Mutating a Minibinder Against a Novosphingobium Monooxygenase

The target, an antibiotic biosynthesis monooxygenase from Novosphingobium: MPIAIVGQFRIPVENLAAARPLMIAVIQASRAEAGCIEYNYAEDLLDPGLIRVSEIWESREHLAAHFKSAHMQRWIAERADLGLSSRQVTGFAAERGEPL

The starting binder, 84 residues long: PNPKAAALLKEIIALMKELKEKLAQENPSLNELFEIMVRILDLFEEQAKAFEEAGEGDGGDGELRKEARAAEDEMFPIGINFMA

Co-folded model of the target and the binder:
Amino acid sequence: MPIAIVGQFRIPVENLAAARPLMIAVIQASRAEAGCIEYNYAEDLLDPGLIRVSEIWESREHLAAHFKSAHMQRWIAERADLGLSSRQVTGFAAERGEPL
Amino acid sequence: PNPKAAALLKEIIALMKELKEKLAQENPSLNELFEIMVRILDLFEEQAKAFEEAGEGDGGDGELRKEARAAEDEMFPIGINFMA
């Protein structure tokens, strides 16, 4: 059963320049994982510092392996140092989608 | 019953309680939270192996499997909120 993840978090605007290369690194590492269908962070055009999150994983087991990965452990420490706040992330069990 | 899977579930439940207590703290340690999360996930993996070793199709551990699933369902939103 695929898992879709939708969420958001904030990075203080003064830390965005430092945060961007670190976010790029975790996105690239996560996209290389087995079972990663989608892994995206996007800066909100109308709300500086708000980062929109979307992820799709093939299964709960793939997502659990992602939770144990070295790059996620590193990112969790880095985002704490960057002052990340207001994190809200929700997971949904979903059937595999089709193009509309 | 599956005594290996039952022992693992007992340990999982104890670690989930510890995780919830640490999350309720005003300023919890990220390293401690991460270590507890990873250990819980590893124990779920070992429990799944213990169920496989006992053989499928025997209804004798049905309640234990229900309890194991309930623990996993409780833990997964915490993992998503913390780790994803």

The site comprises target residues in helices (R60, L63, A64, F67, K68, M72, Q73, I76, R79, A80), strands (I5, Y41, E55, Q88 to G91) and loops (S69, R87). All structures and binding outcomes here are computed from models of the complex, not measured. Each variant is made from, and compared with, the current lead, initially the starting binder.

1. E67R reverses a charge in binder helix 3. The starting binder has no reliably modelled position on the target, so its E67 has no known partner. The predicted affinity conferred by E67R trails that of the current lead. The variant cannot be placed reliably either, leaving no contacts to explain the loss, and it is dropped.

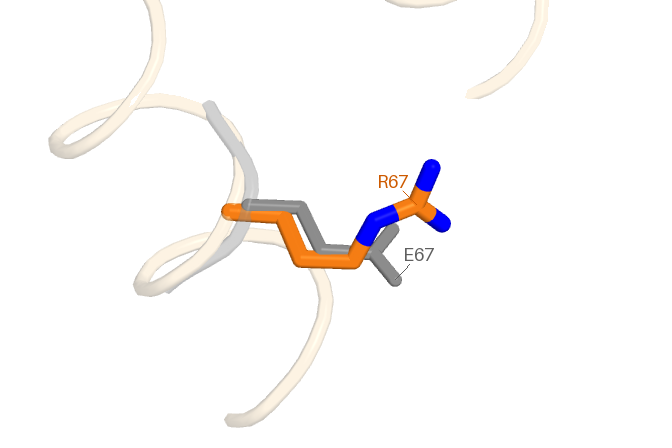
E67R, with the old binder superposed on the new pose; close-ups show old side chains in gray, new ones in orange and target residues in blue, though none is near enough here. Here and below, any dashes link polar atoms that lie close in one sampled model; the discussion ignores those that don't recur across predictions.

2. R69L and D73W replace two charged residues of helix 3, neither with assignable contacts, by hydrophobic ones. The sequence containing both is predicted to bind the target more loosely. Its placement stays uncertain, and the two effects cannot be separated. Neither mutation is kept.

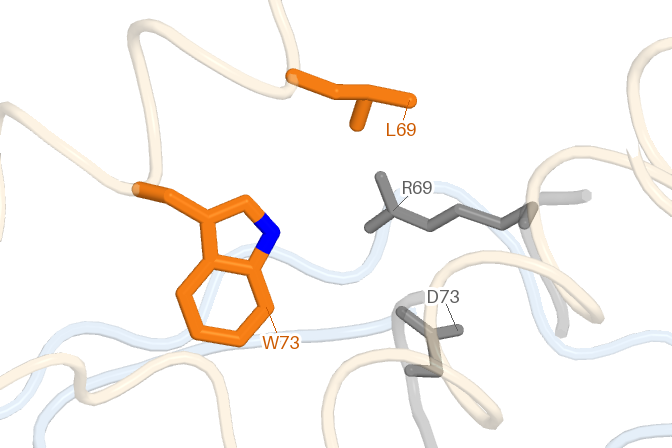
R69L and D73W, with the old binder superposed on the new pose and no target residue within drawing range.

3. D42P puts proline into helix 2, while E72D shortens an acidic side chain in helix 3; the original partners are unknown. Together they yield a looser binder in the model, again with no dependable pose. Proline lacks the backbone NH that a helix uses for hydrogen bonding and may contribute, but its effect is not isolated. Both are discarded.

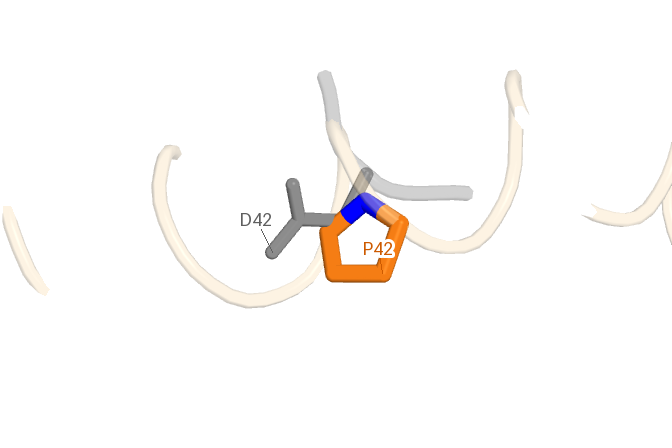
D42P, with the old binder superposed on the new pose and no target residue nearby.

4. L41V trims a helix 2 leucine, whose contacts are likewise undefined, to valine. This variant's affinity is estimated to be lower than that of the current lead. No trustworthy complex emerges to show why, although valine generally suits helices less well. Leucine stays.

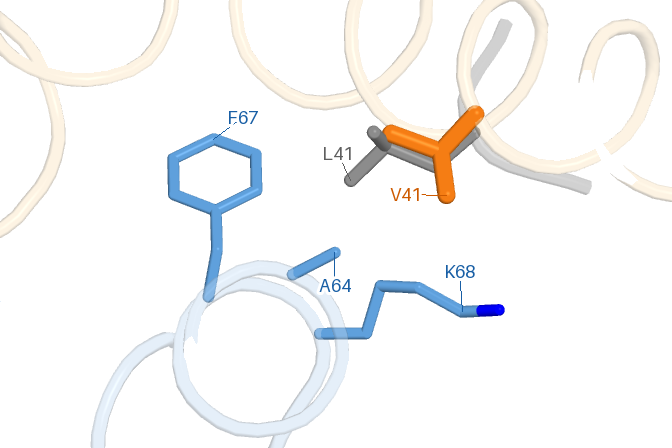
L41V beside target A64, F67 and K68.

5. F76Y adds a hydroxyl to an aromatic ring in helix 3 that has no established partner. The computed affinity falls short of the current lead's. With neither binder placed convincingly, the result has no structural explanation, and the starting sequence remains the lead.

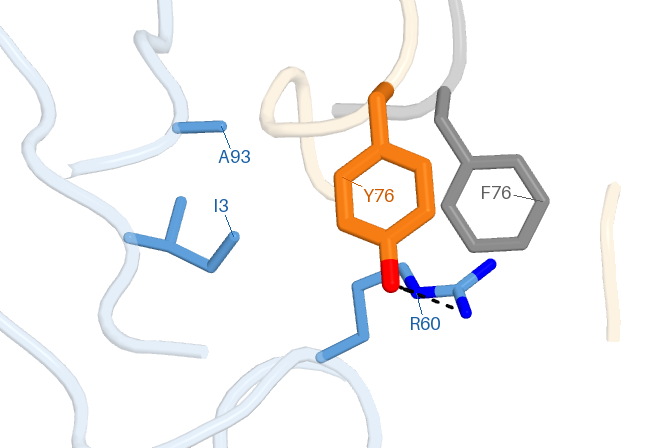
F76Y near target I3, R60 and A93, with the old binder superposed on the new pose.

6. L30P and F34W in helix 2 are combined with E56D in a loop. None of the old residues has defined contacts. The sequence containing all three is predicted to bind more tightly, and becomes the current lead. A well-defined complex now appears. Binder P30 rests on target I76, while binder W34 lies against target K68 and Q73 and hydrogen bonds to the backbone of target F67. Binder D56 makes no lasting contact. Tryptophan offers an NH donor that phenylalanine lacks, and proline is readily accommodated at the start of a helix. These features plausibly help, but no single mutation can be credited.

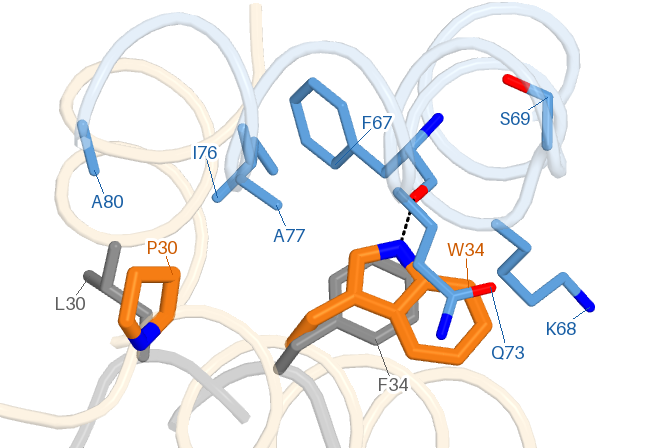
L30P and F34W with target F67, K68, S69, Q73, I76, A77 and A80.

7. D73N and F82R both alter helix 3. Binder D73 forms a salt bridge with target R60, and binder F82 touches target I76 while its backbone hydrogen bonds to target R79. The pair yields a much looser binder in the model, and the defined pose disappears. Neutralizing the aspartate, placing a charge against a hydrophobic residue, or both could be responsible. The lead is unchanged.

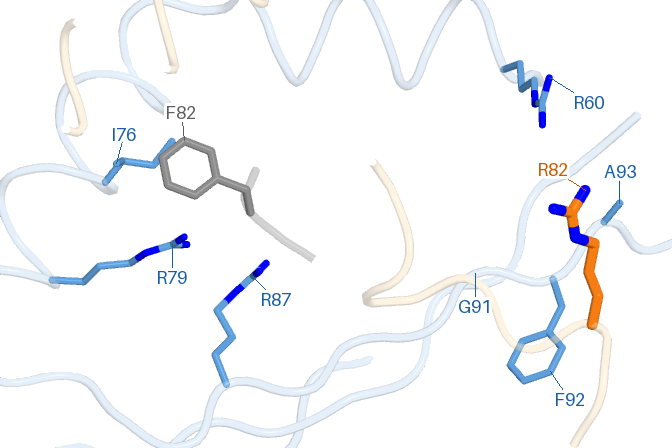
F82R in a view including target R60, I76, R79 and R87, with the variant superposed on the earlier pose.

8. F76Y is now made in the current lead, where binder F76 contacts target I3, R60 and L63. The variant's affinity is estimated to be higher, and it takes over as lead. Binder Y76 retains the packing with target R60 and L63 and adds a hydrogen bond to the R60 backbone. Elsewhere, binder N31 gains a hydrogen bond to target Q73, and binder A84 leaves target F67. The same mutation was unfavorable in variant 5, which suggests that the hydroxyl helps only when the rest of the binder holds it near a partner.

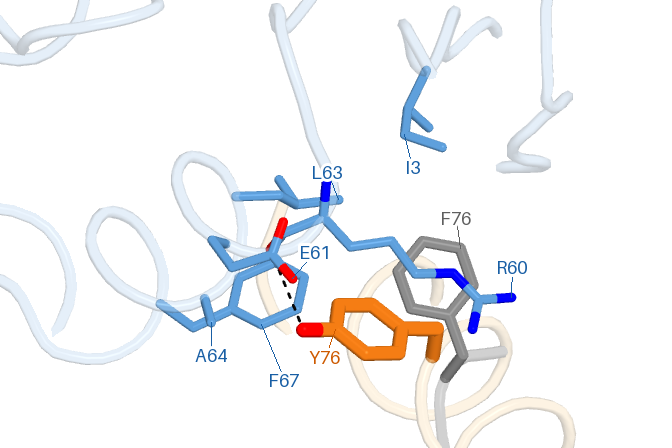
F76Y with target I3, R60, E61, L63, A64 and F67.

9. D73E lengthens by one methylene the binder side chain that pairs with target R60, preserving its charge. The predicted affinity falls far below that of the current lead, and the binder can no longer be placed with confidence. Charge alone is evidently insufficient; the shorter aspartate probably presents its carboxylate at the distance this arrangement requires. D73 is retained.

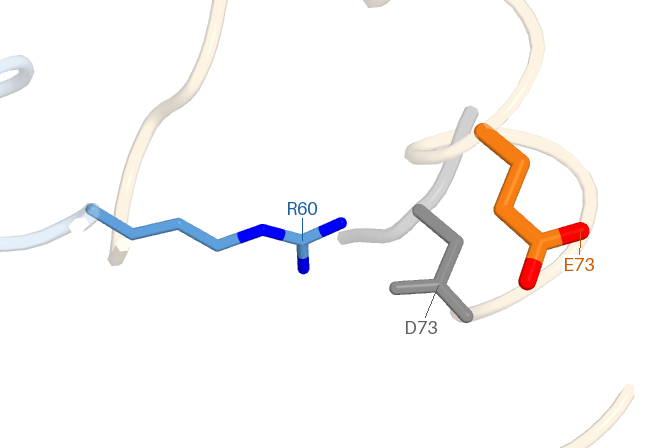
D73E beside target R60, with the variant superposed on the earlier pose.

10. P77A replaces a proline within helix 3 that has no persistent contact with the target. The sequence containing it is predicted to bind far more tightly, and is the new lead. Binder A77 makes no stable contact either, but three others appear: binder W34 with target I76, binder Y76 with target A64, and binder M83 with target M72. The benefit is probably indirect. Alanine restores a backbone NH and favors helix, which may seat the neighboring side chains better.

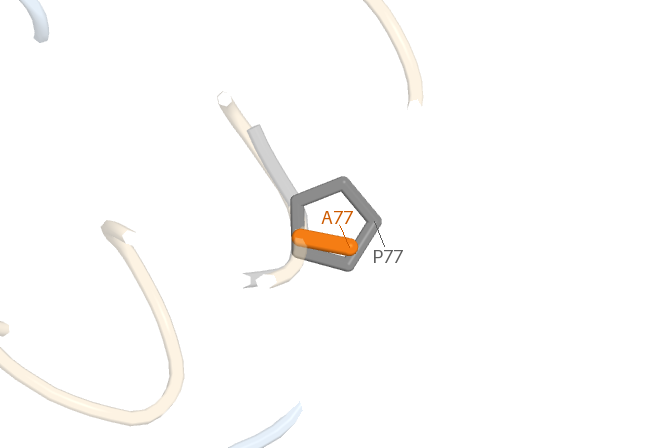
P77A, with no target residue close enough to draw.

11. E35K reverses the charge of a helix 2 residue that does not steadily touch the target. In the model, this yields a binder roughly equivalent to the current lead. The lysine finds no regular partner either, which likely explains the indifference to charge. It is not carried forward.

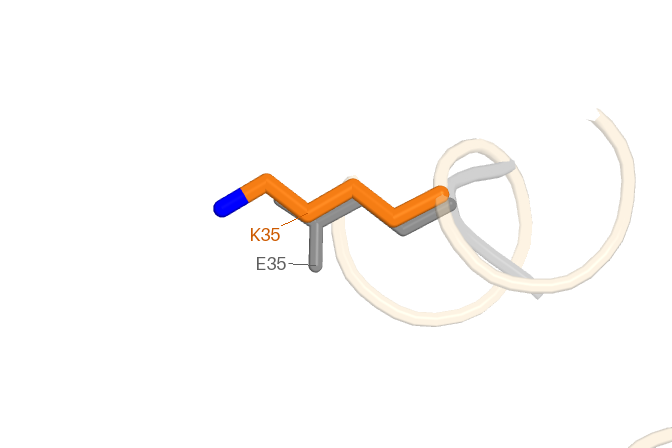
E35K, with no target residue within drawing range.

12. E72R, Y76R and N81K introduce three positive side chains into helix 3. Binder E72 only grazes target R60. Binder Y76 hydrogen bonds to the R60 backbone and contacts target R60, L63 and A64. Binder N81 hydrogen bonds through its backbone to target R87, and also bonds to the backbone of target V89. The variant's affinity is estimated to be far lower than the lead's, and its pose becomes uncertain. Repulsion from target R60 and loss of the tyrosine and asparagine interactions are all plausible causes that cannot be separated. All three mutations are rejected.

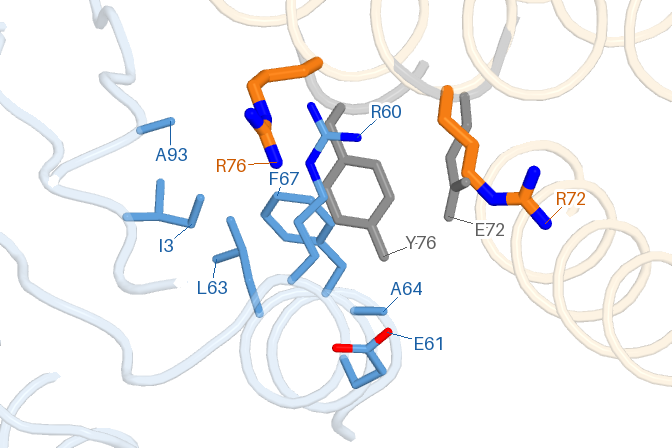
E72R and Y76R in a view including target R60, E61, L63, A64 and F67, with the variant superposed on the earlier pose.

13. I36R changes a helix 2 residue with no sustained target contact, and G79A adds a methyl group in helix 3, where glycine just brushes target F67. The predicted affinity conferred by the pair exceeds that of the current lead, and both are adopted. Binder R36 stays out of steady contact, while binder A79, I80 and A84 now all pack against target F67. Binder P30, L41 and Y76 lose contacts with target A77, K68 and A64, respectively. Alanine may both fill a small gap and stiffen the helix, although a contribution from R36 cannot be excluded.

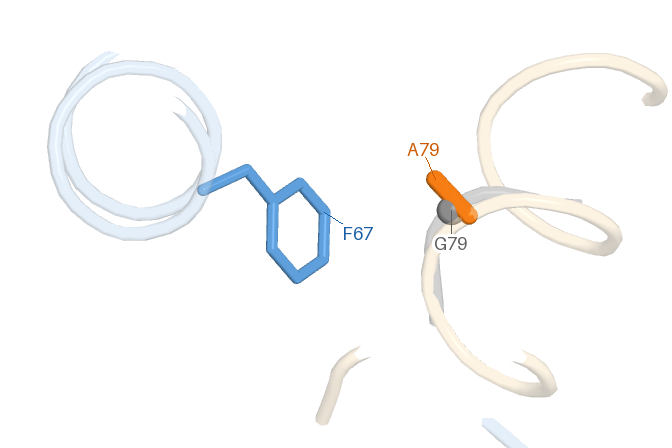
G79A beside target F67.

14. P30R replaces the proline at the start of helix 2, which sits against target I76. The sequence containing it is predicted to bind much more loosely. Binder R30 still reaches target I76 and adds target A80. The backbone of binder M83 gains a hydrogen bond to target R79, while binder N81 loses its bond to the backbone of target V89. These exchanges do not clearly account for so large a loss. A compact, rigid ring may suit this nonpolar spot better than a flexible, charged chain. Proline stays.

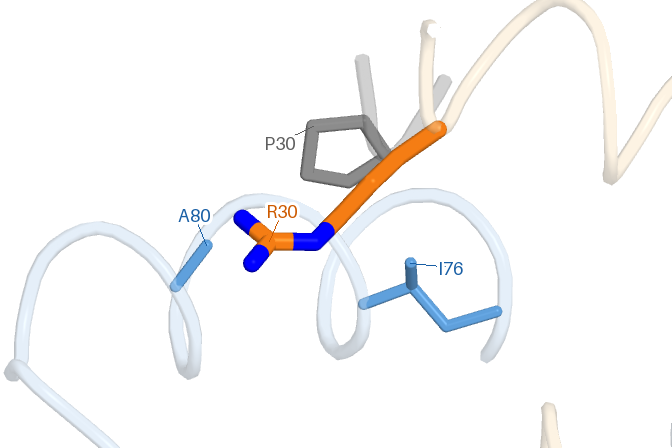
P30R with target I76 and A80.

15. I80W enlarges a helix 3 residue nestled among target I5, L63, F67, V89, T90 and G91. The mutation yields a far looser binder in the model. Binder W80 keeps most of these neighbors, trades target I5 for I3, and makes a backbone hydrogen bond to target R87; binder M83 also reaches target M72. However, binder A84 loses its packing on target I5 and F67 and its backbone bond to target R87, and binder R69 approaches the like-charged target R60. The indole is probably too bulky to fit without displacing the end of the binder. Isoleucine is kept.

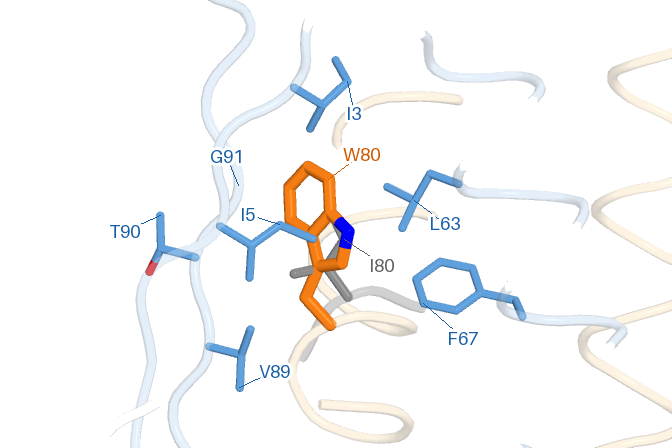
I80W among target I3, I5, L63, F67, V89, T90 and G91.

16. A84G removes the methyl group from the binder's terminal residue, which touches target I5 and F67 and makes a backbone hydrogen bond to target R87. The variant's affinity is estimated to be close to that of the current lead. Binder G84 loses the packing but preserves the hydrogen bond, suggesting that the methyl contributes little. The lead keeps alanine.

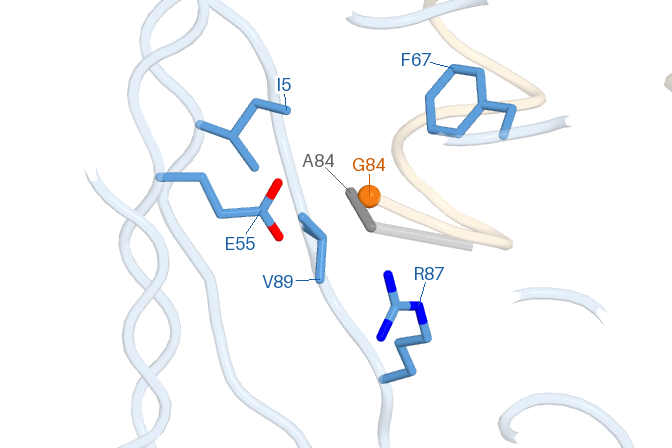
A84G with target I5, E55, F67, R87 and V89.

The best design overall is variant 13, which carries L30P, F34W, E56D, F76Y, P77A, I36R and G79A. It has a confidently modelled interface and is predicted to bind far better than the starting binder.

Its sequence is: PNPKAAALLKEIIALMKELKEKLAQENPSPNELWERMVRILDLFEEQAKAFEEAGDGDGGDGELRKEARAAEDEMYAIAINFMA

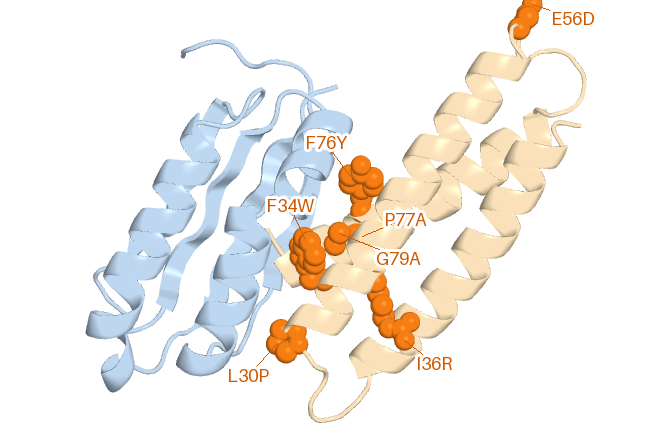
The final complex, with the target in pale blue, the binder in pale orange and side chains that differ from the start as orange spheres.

The predictions favor a binder that surrounds target F67 with closely fitted nonpolar groups, here binder L41, Y76, A79, I80, M83 and A84. Position 80 is best served by a medium-sized aliphatic residue reaching between the target's helix and strands, and position 79 accommodates a methyl group. Binder P30, F82 and M83 cover target I76.

Polar contacts frame this core. The models favor aspartate at binder position 73 to pair with target R60, and, once the binder is seated, tyrosine at 76 to reach that arginine's backbone. Binder W34 bonds to the backbone of target F67, and binder N81 to target R87 and V89. Binder N31 bonds to target Q73, and binder D42 and E45 form salt bridges with target K68, though none of these contacts is tested in isolation.

The predictions disfavor proline at binder position 77, tryptophan at 80, arginine at 30 and even glutamate at 73. Added positive charge along the contact face of helix 3 also fares poorly, though it is tested only in combinations. The charge at position 35 and the methyl at 84 appear to matter little.